A binder at this site has to satisfy two kinds of chemistry at once. The target, an AraC effector-binding domain-containing protein from Microbacterium, presents aromatic rings and prolines that suit nonpolar partners. Among them lie serines, charged side chains and backbone groups, which are costly to bury without a hydrogen bond.

The target sequence, which may be one domain of the protein: MSAFPETPFGLIDRIELDAVALAVIRHEGITIADLRDVFDAGYSALGSLFASGALVPAGPAVAVYYGDPMRVFDLELGFPVVLAPEQPILVNGLEVTASALPAGPAAATTVLGSYDELGAGWMGLSDRARAEGLDSRGIWIEVYVSDPSTATDALRTDLILPVA

The starting design, a helical minibinder of 94 residues: SMEFANSIRSFVAGLKNAEPEARETLLEAIIWILIILLRRSDDPAEKELLRRAIEALKYLLRKIREGDEEFTEKDYNDILDEVEELVDEYLASQ

Structure prediction before any mutation:
Amino acid sequence: MSAFPETPFGLIDRIELDAVALAVIRHEGITIADLRDVFDAGYSALGSLFASGALVPAGPAVAVYYGDPMRVFDLELGFPVVLAPEQPILVNGLEVTASALPAGPAAATTVLGSYDELGAGWMGLSDRARAEGLDSRGIWIEVYVSDPSTATDALRTDLILPVA
Amino acid sequence: SMEFANSIRSFVAGLKNAEPEARETLLEAIIWILIILLRRSDDPAEKELLRRAIEALKYLLRKIREGDEEFTEKDYNDILDEVEELVDEYLASQ
Repeated sequence: MSAFPETPFGLIDRIELDAVALAVIRHEGITIADLRDVFDAGYSALGSLFASGALVPAGPAVAVYYGDPMRVFDLELGFPVVLAPEQPILVNGLEVTASALPAGPAAATTVLGSYDELGAGWMGLSDRARAEGLDSRGIWIEVYVSDPSTATDALRTDLILPVA
Repeated sequence: SMEFANSIRSFVAGLKNAEPEARETLLEAIIWILIILLRRSDDPAEKELLRRAIEALKYLLRKIREGDEEFTEKDYNDILDEVEELVDEYLASQ
């Protein structure tokens, strides 16, 4: 099952993820207060690499959270790429490195609406996954399918929750 | 700033050099990145350049997605030239 389907997910879809190569910037031990600055700086750096042709994007932007997003977590900001970097690339003082989406079973949903609705989307997906007996692995994947300026009712973000 | 202007020019150069098959994915990534830069900026002149550049690139993306056979390589490059002119206007206002 592709991590990047054309058709939106339902309230909860059970999928089997394939590993997808990513180019990412990692941040360890951060909190929600850090997110805006790290998103802005990280994606600007990735843009510079795409513009130069050093990396080729292969899909929409992703954010991968490890741990508890309400407390302290690690974050990988990035894009799927045609070929992941073989060594870290230094750009704007940040390191762009190879990573991958975790393979295996996951629960997924789509949020149609502003990014302010993502918190509610995660709560709903988590509650439905728990009701179905699925155990989270502490990994939270956001896929920004639509650009942020898309009309609110069409702004699509996919939420993917890897499970045990 | 000159660094900001050079970034936009670099994105345009990347789009001009991209193989036709790669354009849709590259446009999607660049538009998303420009929108993030727009949200970060506190400079009205930067924001205006970014808004107009994003609008132009979204037009290119739509034409590519539609598969418009009357939309030529010249049309594609002309739109990208317009974005470069926006950079020139921005620099002239600084």

All structures and binding outcomes here come from computation, and none from measurement. Each round edits the parent sequence, meaning the best design so far, and is judged against it.

## Round 1: A29Y and I33P

What happens when A29Y and I33P enter the binder's second helix together? The pair is predicted to be severely damaging. In the parent sequence, A29 rests against target F50 and P57, and I33 against target Y43, F50 and F79. The variant cannot be placed reliably on the target. Proline may disrupt the helix and tyrosine may crowd the patch, but their effects cannot be separated. Neither edit is kept.

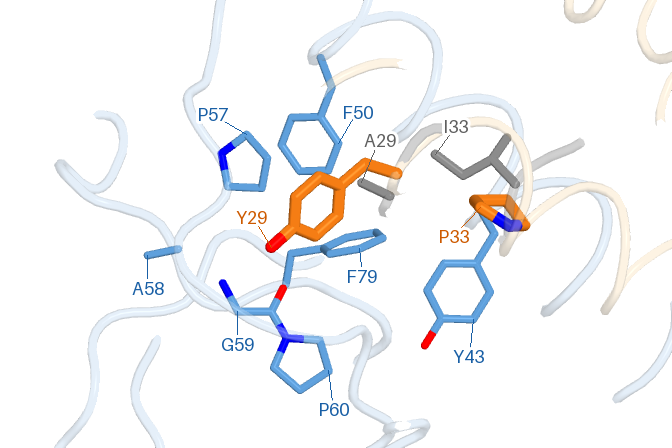
A29Y and I33P near target Y43, F50, P57 and F79, with old side chains in gray, new ones in orange and target residues in blue. The close-ups each come from a single predicted structure, whose polar contacts are dashed; the description keeps to bonds found in a majority of the models.

## Round 2: A29I

How does A29I fare on its own? It is predicted to be tolerated, with no clear change. Isoleucine keeps the contact with target P57 and exchanges F50 for F79. Elsewhere, binder S10 gains a hydrogen bond to target S48, while binder W32 leaves target P148. The added bulk seems to redistribute contacts without improving the fit, so alanine stays.

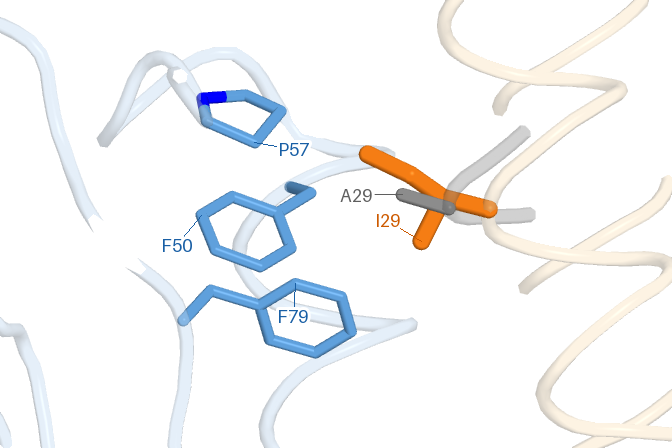
A29I beside target F50, P57 and F79.

## Round 3: W32P and I36R

What do W32P and I36R do to the second helix? They bring a large predicted loss and are dropped. Binder W32 lies against target F79, Y144, D147 and P148, while I36 only grazes target F39. No dependable bound arrangement emerges for the variant. Proline removes both a broad ring and a backbone hydrogen-bond donor, and arginine puts charge near aromatic residues. Either could be responsible.

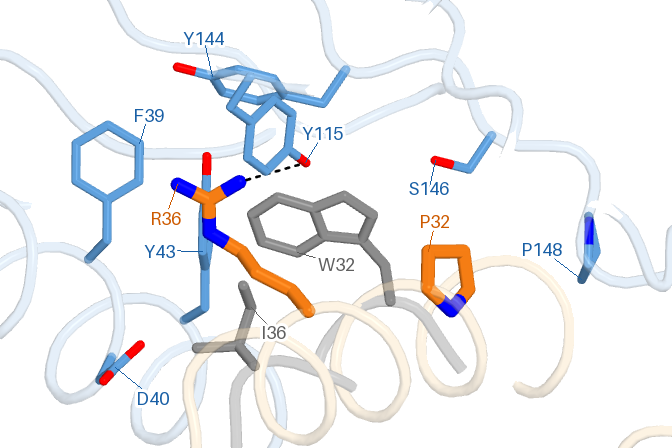
W32P and I36R among target F39, Y43, Y115, Y144 and P148.

## Round 4: L26W and R39F

Does the second helix take the aromatic edits L26W and R39F? The variant is a far poorer predicted binder, and the parent sequence stands. Before the edits, binder L26 meets target F50 and binder R39 brushes target Y115. Afterward the binder's placement is too uncertain to read contacts from. Rigid rings may be hard to fit, though neither edit is tested alone.

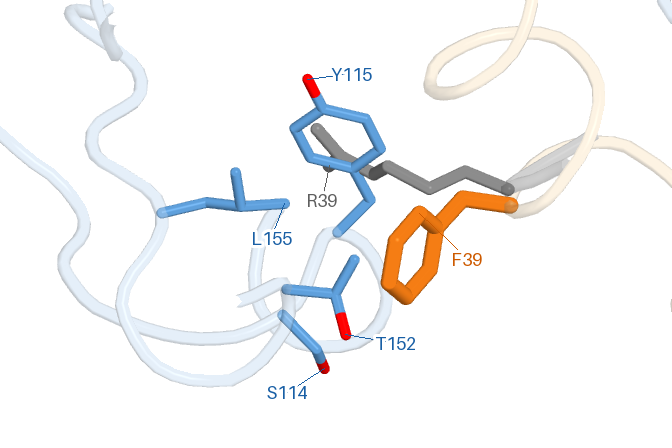
R39F near target S114, Y115, T152 and L155, with the old binder overlaid on the new pose.

## Round 5: R39Q

What follows from the single edit R39Q? Predicted affinity is much higher, and the edit joins the parent sequence. Where arginine hardly reaches target Y115, glutamine settles against both Y115 and L155. Hydrogen bonds also appear between binder S10 and target S48 and, through backbone, between binder R40 and target R36. A shorter, neutral side chain that is still polar plausibly lets the helix seat more closely.

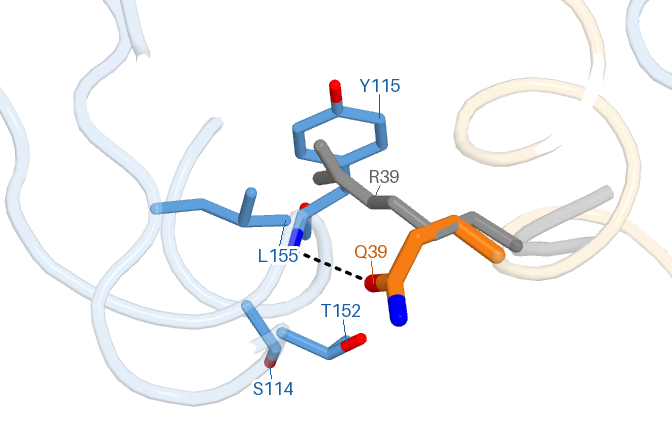
R39Q beside target S114, Y115, T152 and L155, with the old binder superimposed on the new pose.

## Round 6: S10H and F11T

How does the first helix respond to S10H and F11T? The combination is computed to be strongly unfavorable and is discarded. Binder S10 hydrogen-bonds to target S48 in the parent sequence, and F11 covers target G47 and S48. The variant has no trustworthy docked position. Histidine may not reproduce serine's geometry, and threonine offers less surface than phenylalanine, but the cause remains unresolved.

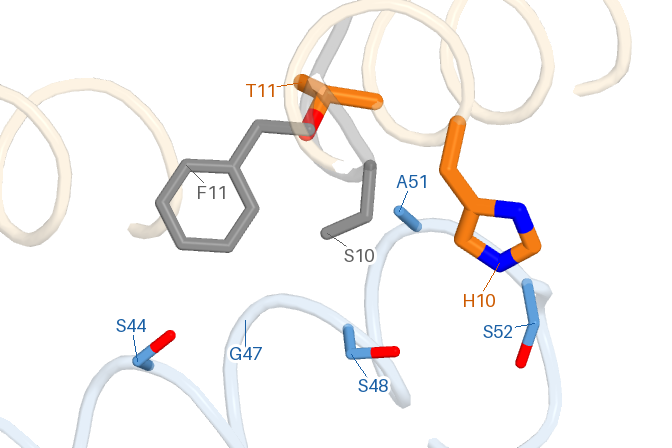
S10H and F11T facing target S44, G47, S48 and A51.

## Round 7: E3L and L37F

What comes of pairing E3L in the first helix with L37F in the second? The result is a predicted gain, and both edits carry forward. Binder E3 has no stable partner, whereas L3 lies against target D40 and S44. F37 keeps leucine's contact with target D40 and adds Y43 and S44. Binder S7 gains a hydrogen bond to target S44 as S10 loses its bond to S48. Removing a negative charge near D40 and enlarging the nonpolar surface may both contribute.

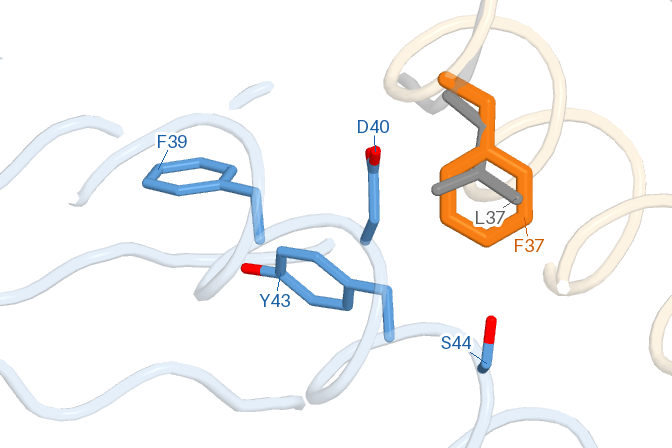
L37F against target F39, D40, Y43 and S44.

## Round 8: F11L

Can leucine stand in for phenylalanine in F11L? Predicted affinity is far lower, so F11 remains. Both side chains touch target G47, but with leucine, binder L3 loses target D40 and S44, and binder F4 loses D40. Glycine leaves a flat spot on a helix that a ring can cover, and leucine may sit there differently enough to shift the binder's first helix.

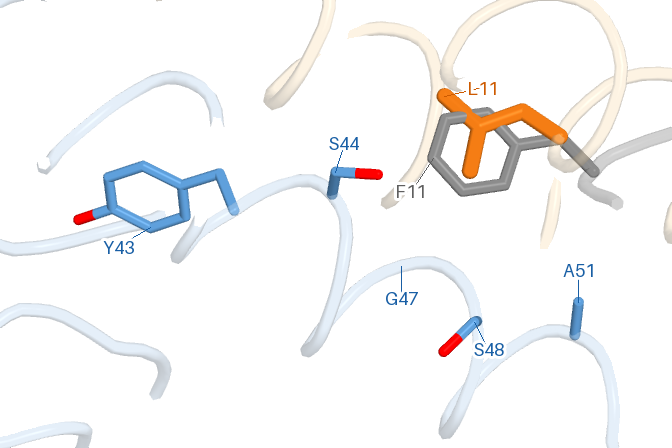
F11L opposite target G47, with S44, S48 and A51 nearby.

## Round 9: F4I

What does F4I do near the start of the first helix? It is predicted to be advantageous and is adopted. Isoleucine contacts target D40 just as phenylalanine does, and the only other change is a lost hydrogen bond between binder R65 and target S149. These contacts do not explain the improvement.

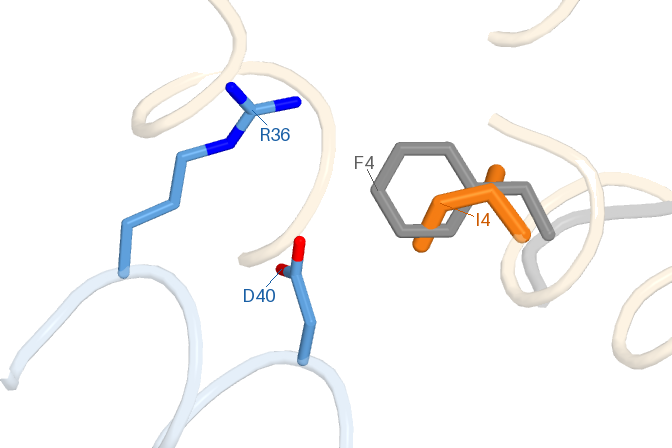
F4I next to target R36 and D40.

## Round 10: Q39I

How does a nonpolar side chain fare in Q39I? The edit causes a large predicted loss and is set aside. Binder Q39 fits against target S114, Y115 and L155 and hydrogen-bonds to the Y115 backbone. Isoleucine retains only nonpolar contact with Y115, and binder I35 also loses target L155. The site appears to reward glutamine's reach and its amide, which a branched hydrocarbon cannot supply.

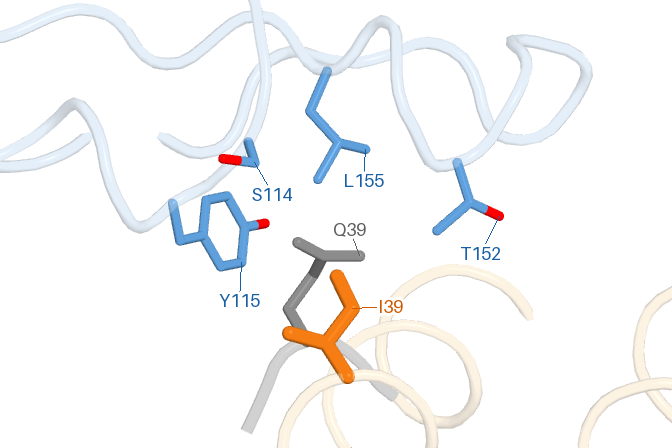
Q39I near target S114, Y115, T152 and L155.

## Round 11: F11S and R40M

What is the combined effect of F11S and R40M? Predicted affinity is about the same, and neither edit is retained. Binder S11 gives up target G47 and only skims A51, and the bond from binder S7 to target S44 disappears. In the second helix, M40 extends arginine's contact with target F39 to include L35 and R36. A gain there could be offsetting a loss at position 11, but the pair cannot establish that.

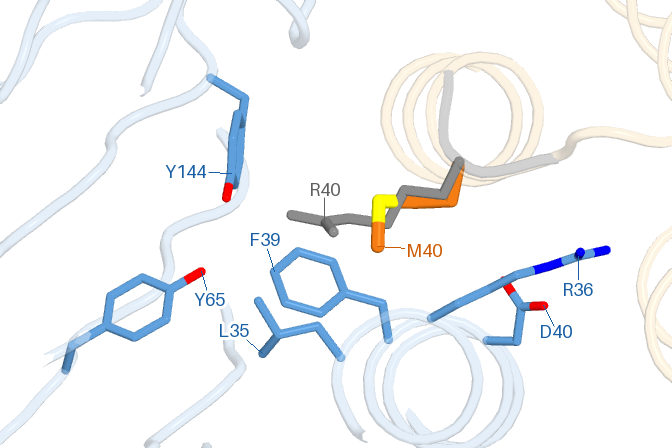
R40M among target L35, R36, F39 and D40.

## Round 12: S10E and W32Q

Where do the polar edits S10E and W32Q lead? They give a better predicted binder, and both enter the parent sequence. Binder S10 makes only glancing contact with target S48 and A51, while the longer E10 rests on S48 and hydrogen-bonds to it. W32 touches target G59, P60, F79 and P148 and bonds to the S146 backbone. Q32 trades all this for a hydrogen bond to the backbone of target A61. Well-placed polar groups may outweigh the lost ring surface, although neither edit can take the credit alone.

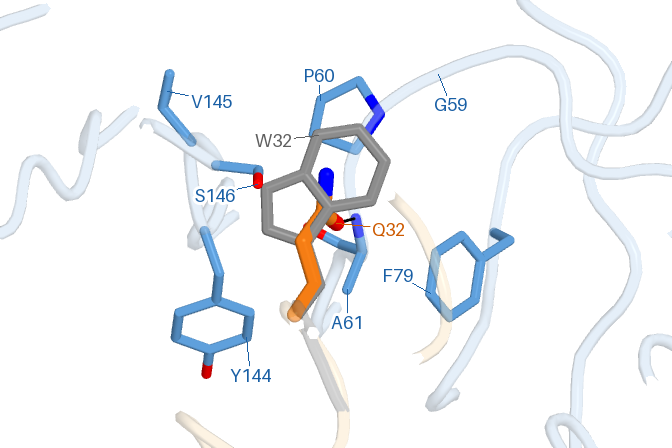
W32Q amid target G59, P60, A61, F79 and S146.

## Round 13: I33Y

Does I33Y suit the aromatic patch facing the second helix? It is computed to be highly unfavorable, and isoleucine stays. Binder I33 nestles against target Y43 and F79. Tyrosine keeps Y43 but reaches G47 and A61 in place of F79. Meanwhile binder T25 and A29 lose target P57, and A29 also loses F79. The longer side chain probably pushes this stretch of helix off its seat.

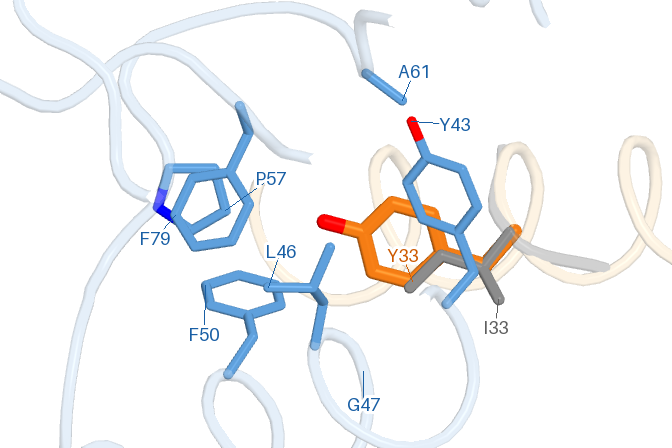
I33Y with target Y43, G47, P57, A61 and F79.

## Round 14: I79T

What does I79T change in the binder's fourth helix? The edit is computed to be neutral and is not carried forward. Neither isoleucine nor threonine makes lasting contact with the target, which is consistent with the result. Whether the smaller, more polar residue affects the binder's own stability is a separate matter.

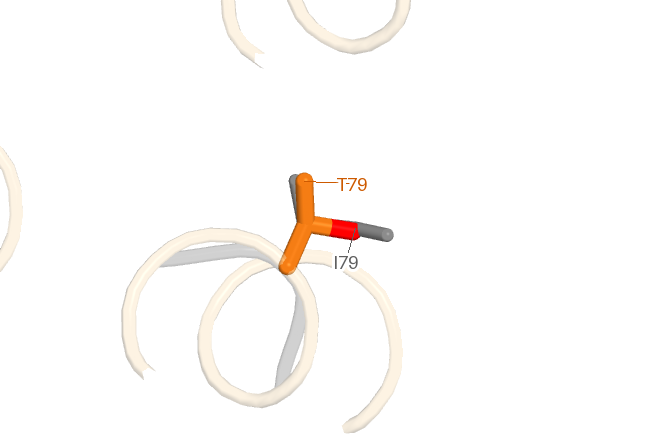
I79T in the binder, with no target residue close enough to draw.

## Round 15: E10L

What happens when E10L replaces a carboxylate with a hydrocarbon? The swap is predicted to be tolerated, without advantage, so E10 remains. Leucine still leans on target S48 but cannot hydrogen-bond to it. That bond therefore seems dispensable, perhaps because water competes for it or nonpolar contact compensates.

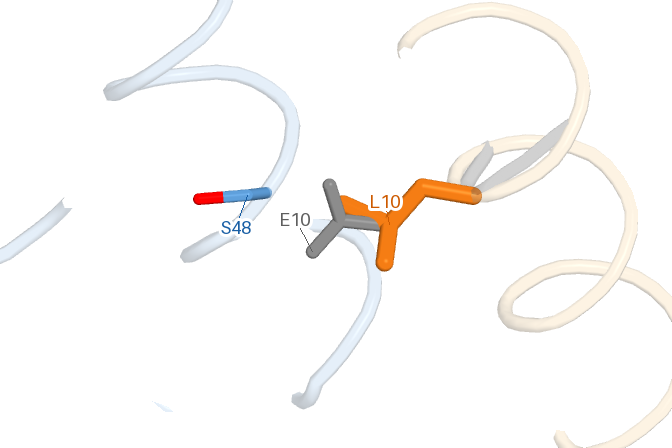
E10L beside target S48.

## Round 16: A29V and Q39I

How do A29V and Q39I behave together? The variant is a poorer predicted binder and is not kept. Valine preserves alanine's contacts with target F50, P57 and F79. I39 touches target Y115 and L155 but lacks glutamine's S114 contact and backbone hydrogen bond, and binder I36 loses target F39 and Y115. Q39I is the likelier cause, given its predicted loss alone in round 10.

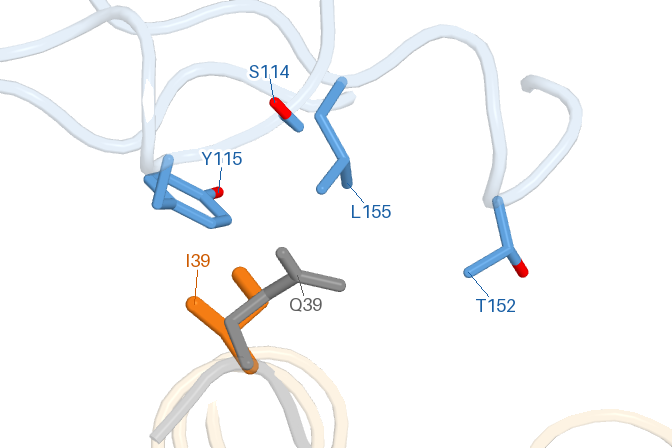
Q39I facing target S114, Y115, T152 and L155.

## Round 17: I36S

What is the effect of I36S, within the second helix's contact face? Predicted affinity is essentially unchanged, and the parent sequence keeps isoleucine. I36 touches target F39, Y43, Y115 and Y144, whereas serine reaches only Y43. Binder R40 picks up contacts with target R36 and Y115, which may compensate. A residue can look thoroughly engaged and still be replaceable.

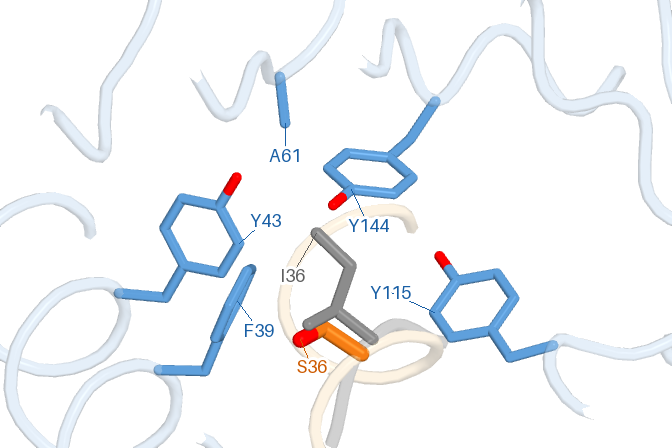
I36S among target F39, Y43, Y115 and Y144.

## Round 18: A29S

Does adding a hydroxyl through A29S matter? There is no clear predicted gain or loss, and alanine is retained. Serine meets the same target residues, F50, P57 and F79, and is apparently small enough to fit. Binder Q32 adds a hydrogen bond to the target Y144 backbone, and binder E46 a salt bridge to target R36, without evident benefit.

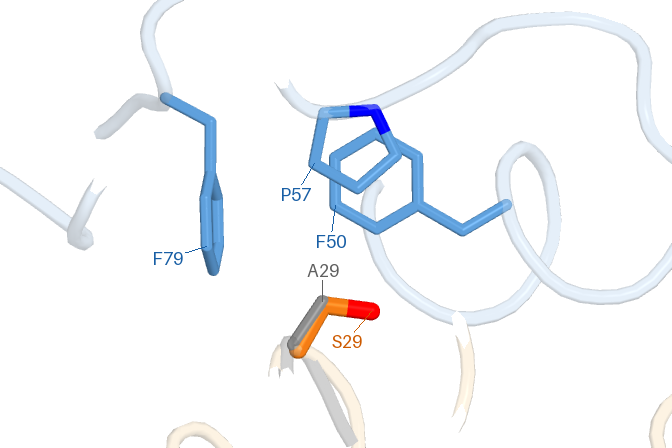
A29S against target F50, P57 and F79.

## What this target wants from a binder

The best design overall is the one formed in round 12, carrying E3L, F4I, S10E, W32Q, L37F and R39Q. It is a far better predicted binder than the start, and its interface is modelled with confidence.

Its sequence: SMLIANSIREFVAGLKNAEPEARETLLEAIIQILIIFLQRSDDPAEKELLRRAIEALKYLLRKIREGDEEFTEKDYNDILDEVEELVDEYLASQ

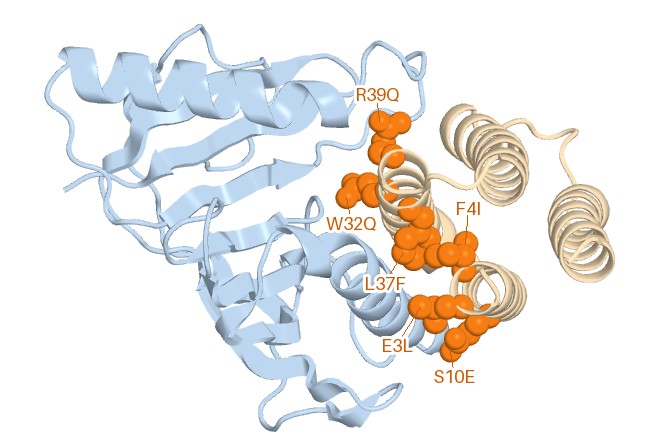
The whole final complex, with the target in pale blue, the binder in pale orange and side chains that differ from the start as orange spheres.

The predictions favor an interface built on the binder's second helix. The clearest preferences are glutamine at 39, bonding to the backbone of target Y115, and isoleucine over tyrosine at 33, against target Y43 and F79. Along the first helix, they favor phenylalanine over leucine at 11, opposite target G47, and isoleucine over phenylalanine at 4. Nonpolar L3 and F37 around target D40 and S44 are supported as a pair, as are polar E10 and Q32.

Other binder positions are more forgiving: 29 accepts alanine, serine or isoleucine, 10 accepts glutamate or leucine, and 36 accepts isoleucine or serine. The predictions argue against arginine or isoleucine at 39 and a bulky ring at 33. On the weaker evidence of paired edits, they also discourage proline within the second helix and large aromatics at 26, 29 or 39.